# Fitting a minibinder to a ribonuclease P protein

The site on this target, the ribonuclease P protein component from Candidatus Magasanikbacteria, mixes nonpolar side chains with positively charged lysines and arginines. A binder must cover the greasy surface without stranding those charges away from water or a partner.

Target sequence: MLAREYRISADKDIKRILKLGKRQSVPECSVYMMPNSVGHTRVCVVVASGVSKRAIVRNRLKRQAREVLRAAIFDGRLNRALDVVVMIRAASATITDEQRVGFYKKLFERCHILSS

Starting binder, 93 residues: GLRGKKRALKAYIQVLYSAVIEWSPERAEYFVRAVARHVAVLARMGVSPRLGRLLGELERAHREGDRSRALAVLTRMVQHSVELVERIDEAMQ

This is the structural model for those sequences.
């Protein structure tokens, strides 16, 4: 699990990022980014309502995205100090767990969230 | 009008995001020039007098080769511009 200091908790902050953040999207997920003054990257992972009605499925998808971000934080690979919202979309549920983890890593590198 | 100011601010914000995210010694001058062009447009529209002062701070940091200060100024420019968009949205309600 991500330590509290690396999580975006305020609903107001999440809404601002979704409205005004820099967005990059693929069918599997959307990534929203906004520079912050906190001094380190903070993240929030959400699942779009149309992905699954089952909490077990939604929680598994969130955990997998968080694991990629947690590993990056631990390894010191996060690029700038960014607030990042990852919105998991329905197409994410149509690929295997192995494909999904590799996909998140590639996407976050393309978004400059992970340094290469 | 307010819609025009908002549109110009949103374009400016996207340039600021790119500048923060992709800042490097090779690209710094490109970003400073792009930011300056957007600030000139917003200044002519009367959006905020603070924009010119922040641009001056960015230009000084860049001239002095102070990457850390340049990124801090860019982040403040983002915060200020987001606040301006939010005020415009409130005024348009």
């Amino acid at each position: 699990m991500l330590a509290r200091e690396y999580r975006i908790s305020a609903d107001k902050d999440i809404k601002r990022i979704l409205k005004l953040g820099k967005r990059q999207s693929v069918p599997e997920c959307s990534v929203y980014m906004m520079p912050n003054s906190v001094g380190h990257t903070r993240v929030c992972v959400v699942v779009a309502s149309g992905v699954s009605k089952r909490a077990i499925v939604r929680n598994r998808l969130k955990r997998q995205a968080r694991e990629v971000l947690r590993a990056a934080i631990f390894d010191g690979r996060l690029n700038r100090a960014l607030d990042v919202v990852v919105m998991i979309r329905a197409a994410s549920a149509t690929i295997t767990d192995e494909q999904r983890v590799g996909f998140y890593k590639k996407l976050f590198e393309r978004c400059h969230i992970l340094s290469s | 009008g307010l819609r025009g100011k908002k549109r110009a601010l949103k374009a400016y914000i996207q340039v600021l995001y790119s500048a923060v995210i992709e800042w490097s010694p090779e690209r710094a001058e490109y970003f400073v020039r792009a930011v300056a062009r957007h600030v000139a447009v917003l200044a002519r529209m009367g959006v905020s007098p603070r924009l010119g002062r922040l641009l001056g701070e960015l230009e000084r940091a860049h001239r002095e080769g102070d990457r850390s200060r340049a990124l801090a100024v860019l982040t403040r420019m983002v915060q200020h511009s987001v606040e301006l968009v939010e005020r415009i949205d409130e005024a348009m309600q």

The binder meets the site mainly through helices 1 and 4. All structures, and every verdict on whether binding rises, falls or holds, come from computation rather than measurement.

## 1. Tyr12→Phe

Following Tyr12→Phe, the binder is predicted to bind about as strongly as before. Neither ring makes steady contact with the target, so removing the hydroxyl from this helix 1 residue presumably costs nothing at the interface. The starting design remains the running best.

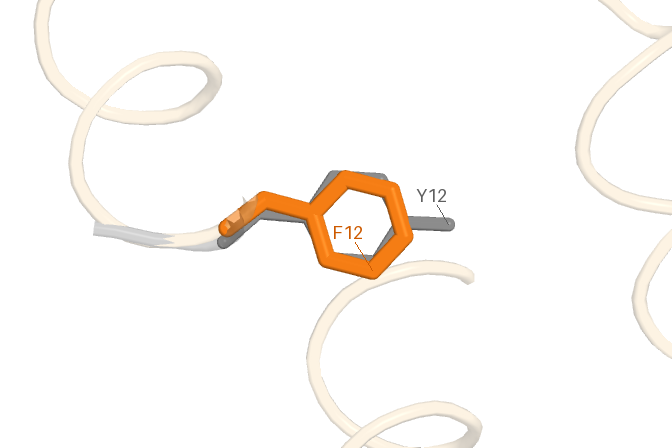
Tyr12→Phe, with the old side chain gray and the new one orange; target residues, blue in these close-ups, are too distant to appear here. Here and below, any dashes link polar atoms that lie close in one sampled model; the discussion ignores those that don't recur across predictions.

## 2. Lys10→Gln + Ile13→Val

Predicted binding after Lys10→Gln + Ile13→Val is reduced. Both original helix 1 residues graze target Leu20. Val13 still does, but Gln10 loses steady contact. Shorter side chains may cover the leucine less well, although neither mutation can be blamed individually. Both are dropped.

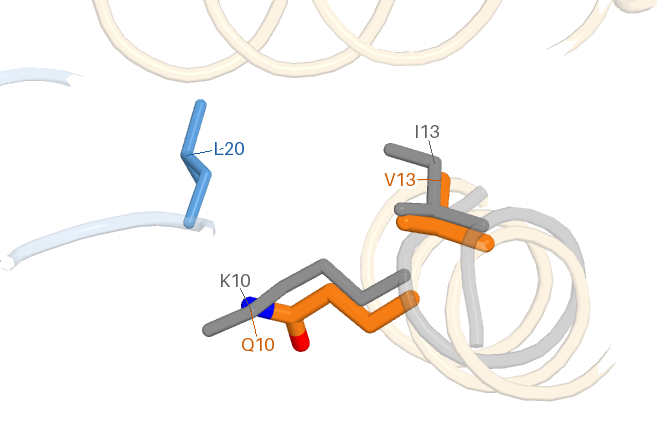
Lys10→Gln + Ile13→Val beside target Leu20.

## 3. Ile13→Met + Ile21→Thr + Val82→Ile

Against the running best, Ile13→Met + Ile21→Thr + Val82→Ile wins on predicted affinity. The longer, flexible Met13 rests against target Leu20, which Ile13 only grazed. Binder Thr21 adds target Met33 to its contacts with target Leu82 and His112. On helix 4, binder Ile82 keeps target Arg16 and Leu20 and also reaches Met34.

Elsewhere, binder Glu22 gains a salt bridge to target Lys22, while binder Trp23 loses its backbone hydrogen bond to target Arg80. Broader nonpolar contact may explain the gain. All three mutations are carried forward.

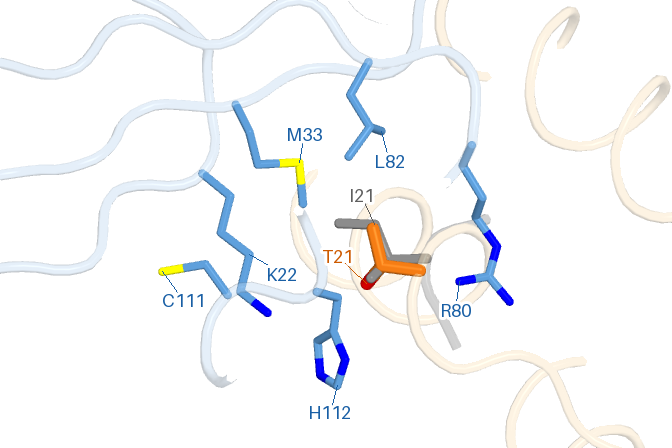
Ile21→Thr among target Lys22, Met33, Arg80, Leu82, Cys111 and His112.

## 4. Glu86→Gln + Asp89→Glu

Following Glu86→Gln + Asp89→Glu, modelled binding is reduced. On helix 4, Glu89 preserves the salt bridge that Asp89 makes with target Lys19. Neutral Gln86, however, loses the bridge to target Arg16, which makes it the likelier cause. The running best stands.

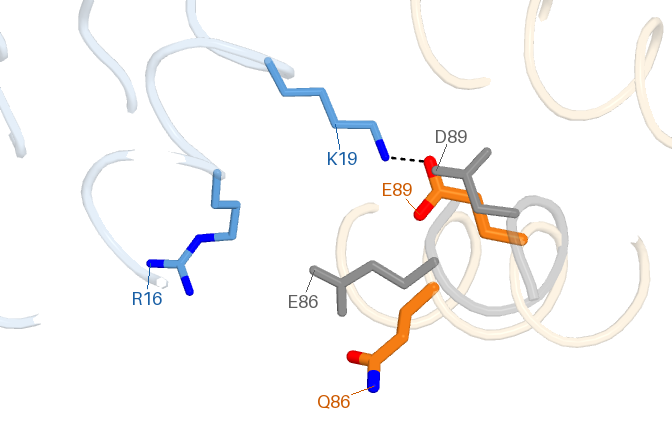
Glu86→Gln + Asp89→Glu with target Arg16 and Lys19.

## 5. Met13→Phe + Trp23→Ile + Ile82→Phe

For Met13→Phe + Trp23→Ile + Ile82→Phe, the computed result is a large loss relative to the running best. No reliable bound arrangement emerges, so new contacts are unknown. Previously, binder Met13 and Ile82 both lay against target Leu20, and the loop residue Trp23 brushed target Arg80. Two rigid rings might crowd the leucine, but this is conjecture. The candidate is discarded.

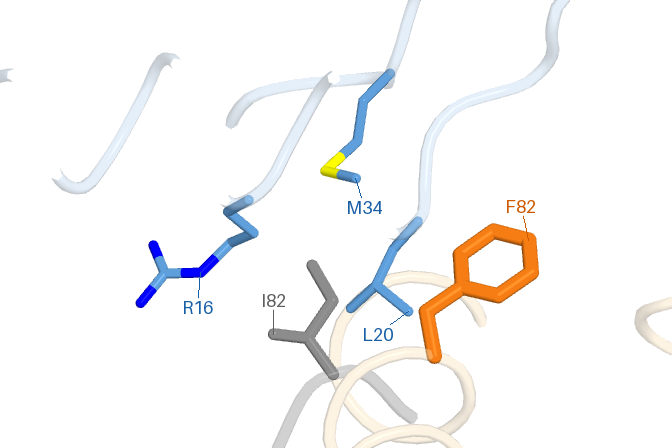
Ile82→Phe, laid onto the earlier design's pose, near target Arg16, Leu20 and Met34.

## 6. Val78→Ile + Glu86→Gln

Val78→Ile + Glu86→Gln is predicted to weaken binding greatly. Again the complex cannot be modelled with confidence. The pair enlarges a helix 4 side chain that sits against target Pro35 and removes the charge facing target Arg16. Either could contribute, and neither is kept.

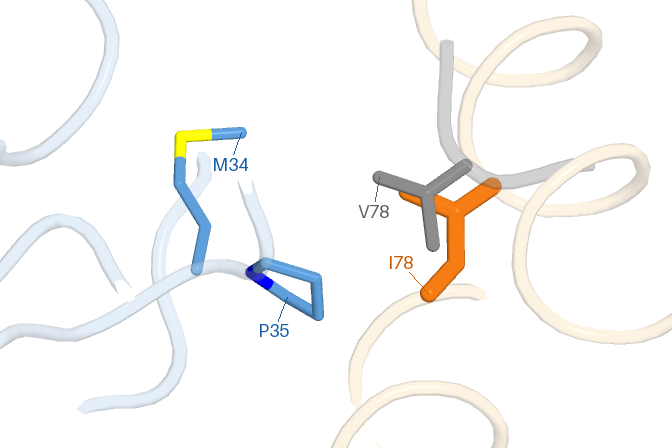
Val78→Ile beside target Met34 and Pro35.

## 7. Glu86→Thr

Following Glu86→Thr, the binder is expected to bind more weakly. Short, uncharged threonine cannot replace the salt bridge to target Arg16. Binder Gln14, Leu71 and Thr75 pick up contacts with target Lys22, Arg80 and Ser37, respectively, but these apparently fail to compensate. Glu86 stays.

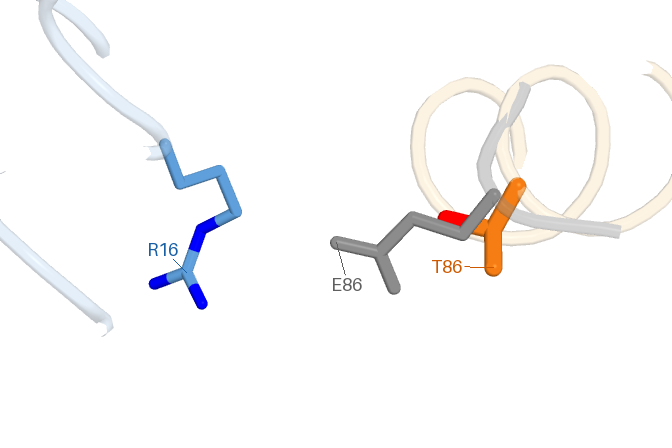
Glu86→Thr opposite target Arg16.

## 8. Glu22→Val + Glu86→Gln

Computed binding after Glu22→Val + Glu86→Gln is sharply reduced. Binder Val22, on helix 1, still touches target His112, but the salt bridges to target Lys22 and Arg16 both disappear. Binder Thr21 also leaves target His112, and binder Val85 leaves target Leu20. These losses seem to outweigh a new Gln14 contact and the restored Trp23 hydrogen bond on the binder. The pair is dropped.

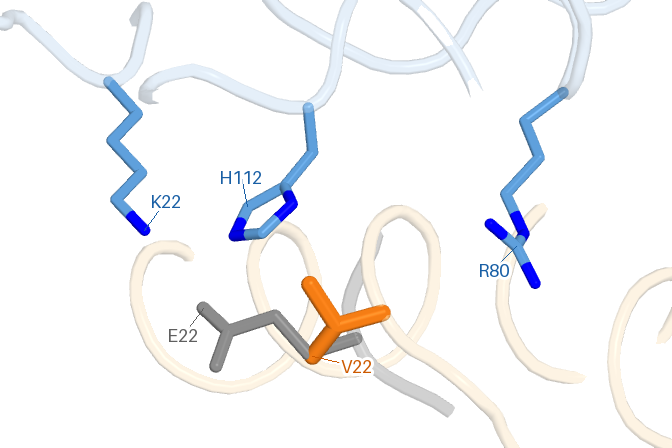
Glu22→Val near target Lys22, Arg80 and His112.

## 9. Glu86→Gln

Against the running best, Glu86→Gln loses on predicted affinity. Glutamine is nearly the same size as glutamate, yet makes no steady contact with target Arg16, so the negative charge appears to be what matters. Glu86 is retained.

This mutation alone could account for candidate 4. The steeper losses of candidates 6 and 8 suggest that Val78→Ile and Glu22→Val each add a cost in its company.

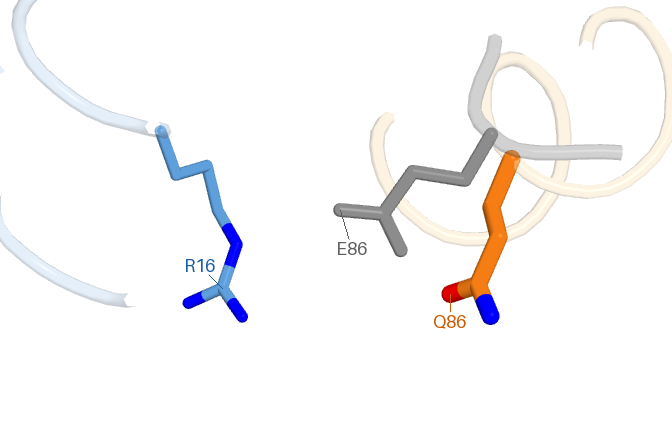
Glu86→Gln opposite target Arg16.

## 10. Thr21→Ile

Following Thr21→Ile, predicted binding is enhanced. The restored isoleucine touches the same target residues, Met33, Leu82 and His112, and its hydrocarbon side chain probably suits this largely nonpolar patch better than a hydroxyl does. Binder Ile21 and Trp23 also gain backbone hydrogen bonds to target Arg80.

The improvement comes even though binder Glu22 loses its salt bridge and binder Ile82 loses target Leu20. Candidate 3 therefore probably gained despite its threonine. This candidate becomes the running best.

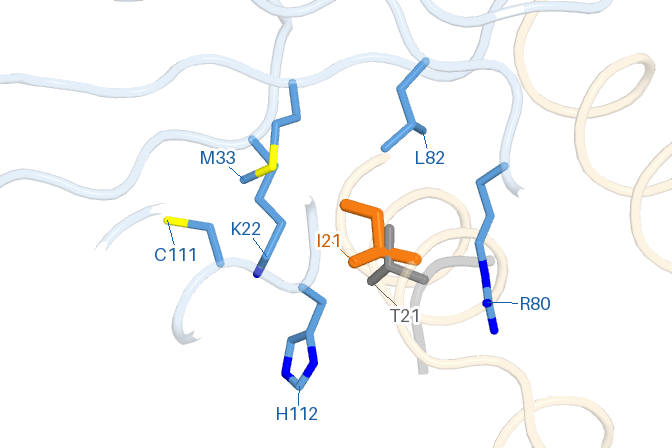
Thr21→Ile among target Lys22, Met33, Arg80, Leu82, Cys111 and His112.

## 11. Ile82→Val

For Ile82→Val, the modelled result is rough parity with the running best. The smaller binder residue keeps target Arg16 and trades target Met34 for Leu20, apparently an even exchange. This hints that Met13 supplied much of the gain in candidate 3, though it is never tested alone. Ile82 stays.

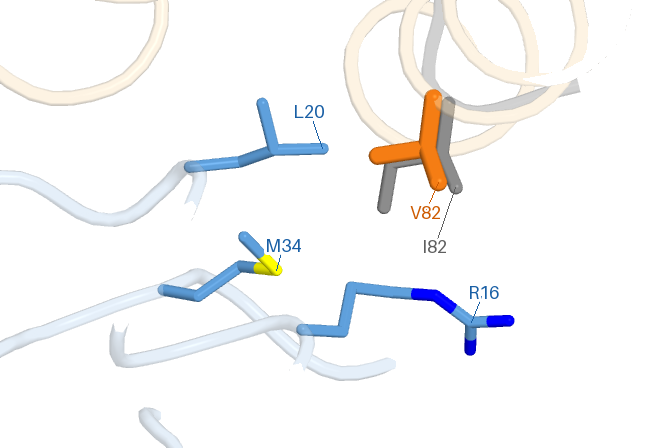
Ile82→Val near target Arg16, Leu20 and Met34.

## 12. Asp89→Glu

Asp89→Glu has essentially no effect on predicted binding. In the running best, Asp89 now only grazes target Lys19, and the longer glutamate restores the salt bridge. An ion pair competing with water may yield little net benefit. The mutation is not adopted here.

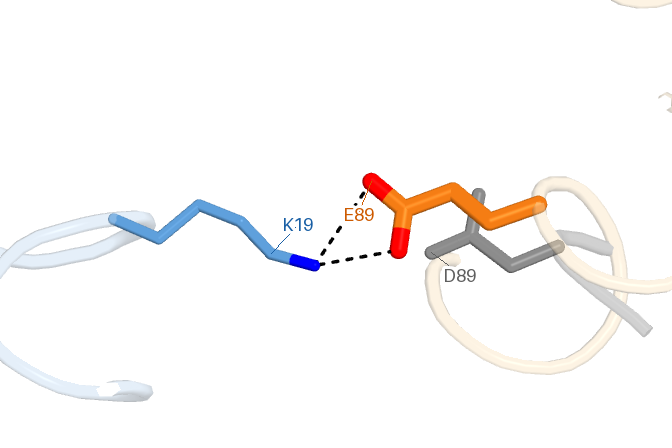
Asp89→Glu beside target Lys19.

## 13. Tyr17→Asn + Asp89→Glu

Following Tyr17→Asn + Asp89→Glu, the binder is predicted to bind more strongly. On helix 1, Asn17 keeps the tyrosine's hydrogen bond to the backbone of target Leu20 and its contact with target Pro35, while shedding its packing against target Leu20, Gly21, Lys22 and Met34. Glu89 bridges to target Lys19, binder Glu22 pairs with target Lys22 again, and binder Val78 reaches target Met34.

Since Asp89→Glu alone is neutral, Asn17 is the likely source of the gain. A compact hydrogen-bonding residue may let its neighbors settle closer. Both mutations enter the running best.

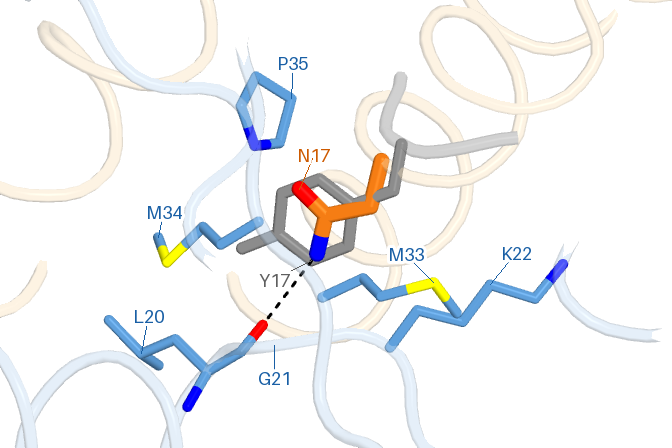
Tyr17→Asn beside target Leu20, Gly21, Lys22, Met33, Met34 and Pro35.

## 14. Glu22→Arg + Val78→Ala

Modelled binding after Glu22→Arg + Val78→Ala is greatly reduced. Binder Arg22 puts a positive charge near target Lys22, forfeiting the salt bridge, and only skims target His112. Ala78 loses target Met34 and scarcely reaches Pro35. Binder Gln79 gains a hydrogen bond to the target Pro35 backbone, while binder Arg67 loses one to target Asn79. Charge reversal and thinner packing are both plausible causes, and neither mutation is kept.

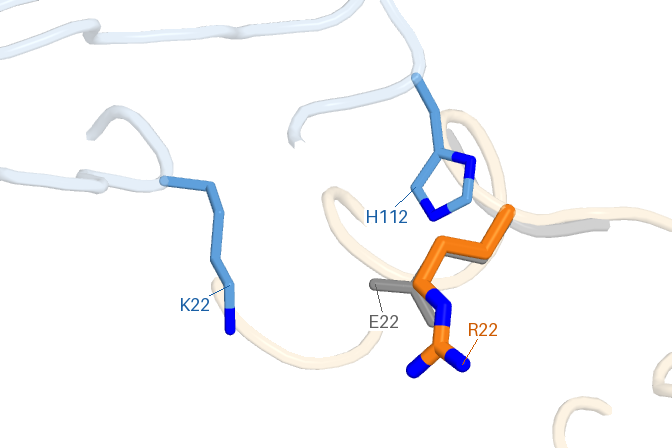
Glu22→Arg near target Lys22 and His112.

## 15. Asn17→Leu + Glu22→Gln

Against the running best, Asn17→Leu + Glu22→Gln loses heavily on predicted affinity. Leu17 lies against target Gly21, Lys22, Met34 and Pro35, but its side chain cannot hydrogen-bond to the target Leu20 backbone. Binder Gln22 keeps target His112 without the salt bridge, and binder Lys10, Arg67 and Val78 each lose a contact. Added nonpolar contact seems a poor substitute for these interactions, though the mutations' shares are unknown. The running best stands.

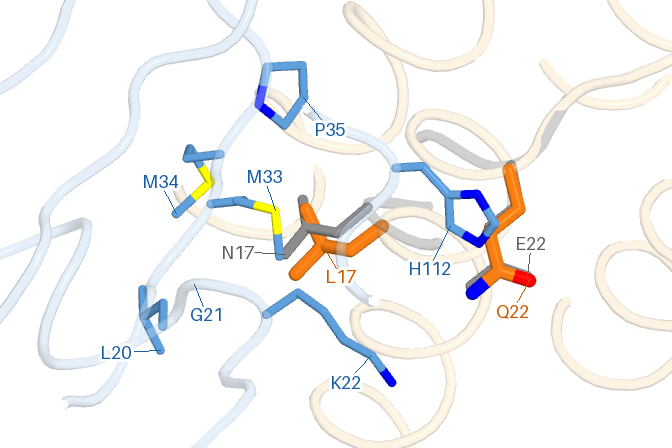
Asn17→Leu + Glu22→Gln near target Leu20, Gly21, Lys22, Met33, Met34, Pro35 and His112.

## 16. Glu22→Tyr + Arg67→Val

Following Glu22→Tyr + Arg67→Val, computed binding is about the same. Binder Tyr22 keeps target His112 and exchanges the salt bridge for a hydrogen bond to target Gln24. On helix 4, Val67 gives up the hydrogen bond to target Asn79 but removes a positive charge near target Arg80, which binder Leu71 now touches. Gains and losses may cancel, so an acid at binder position 22 is not indispensable. The pair is not adopted.

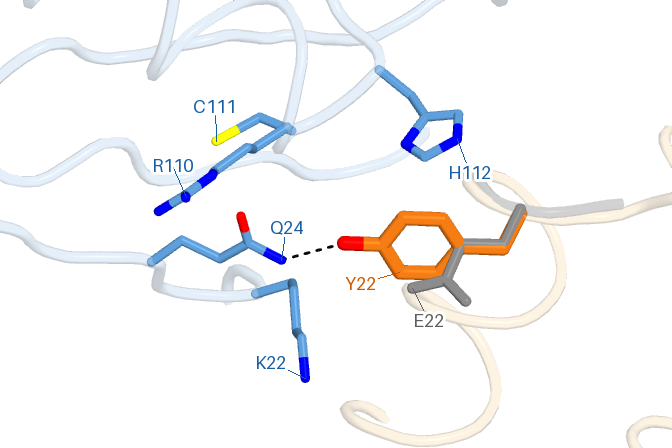
Glu22→Tyr near target Lys22, Gln24, Arg110, Cys111 and His112.

## 17. Gln14→Glu + Val20→Phe + Val78→Ile

For Gln14→Glu + Val20→Phe + Val78→Ile, the predicted result is a loss relative to the running best. On helix 1, Gln14 hydrogen-bonds to the backbone of target Leu20 and Gly21; Glu14, lacking the amide donor, makes no steady contact. Binder Phe20 spreads over target Pro35, Arg80, Ala81 and Leu82 but loses valine's backbone hydrogen bond to Arg80. Ile78 keeps target Pro35 and loses Met34. Lost hydrogen bonds may outweigh the broader packing. All three mutations are dropped.

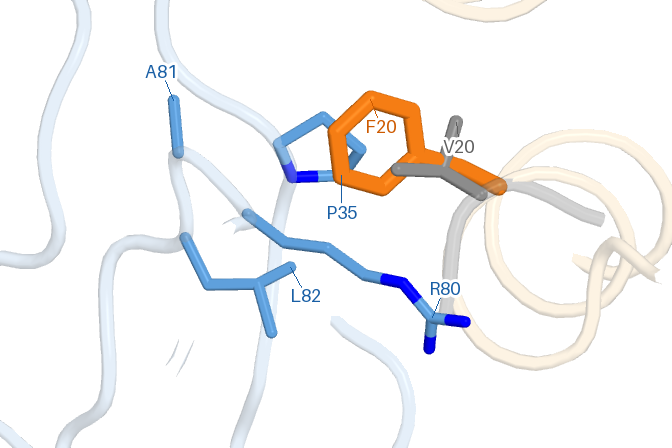
Val20→Phe beside target Pro35, Arg80, Ala81 and Leu82.

## What the predictions favor

The best design is candidate 13, carrying Ile13→Met + Tyr17→Asn + Val82→Ile + Asp89→Glu relative to the start. Its interface is modelled with confidence, and its predicted binding is far better than the starting binder's.

Final sequence: GLRGKKRALKAYMQVLNSAVIEWSPERAEYFVRAVARHVAVLARMGVSPRLGRLLGELERAHREGDRSRALAVLTRMVQHSIELVERIEEAMQ

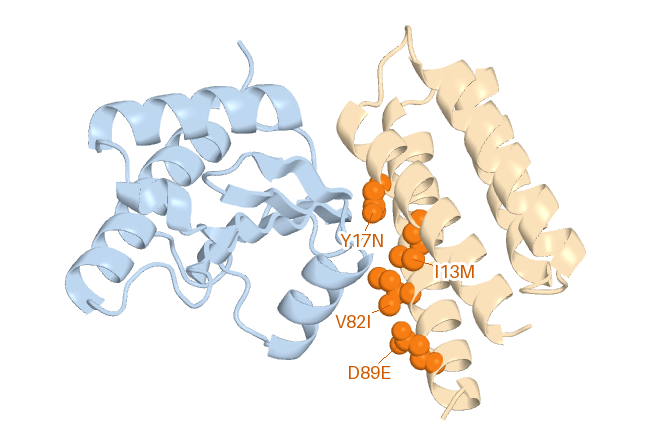
The final complex, with the target pale blue, the binder pale orange and side chains that differ from the start as orange spheres.

The clearest predicted preferences are for Glu86 opposite target Arg16, hydrophobic Ile21 against target Met33, Leu82 and His112, and a small hydrogen-bonding residue, Asn17, at the target Leu20 backbone. Combined mutations lend weaker support to binder Met13 over target Leu20, Gln14 along the adjoining backbone, and valines at binder positions 20 and 78 against target Pro35. Binder position 82 accepts valine or isoleucine, position 89 either acid, and position 22 glutamate or, together with Val67, tyrosine.

The predictions disfavor neutralizing binder position 86 or making position 21 polar. Less certainly, they warn against a positive charge facing target Lys22, phenylalanines crowded around target Leu20, and trading hydrogen bonds to the target backbone for bulk.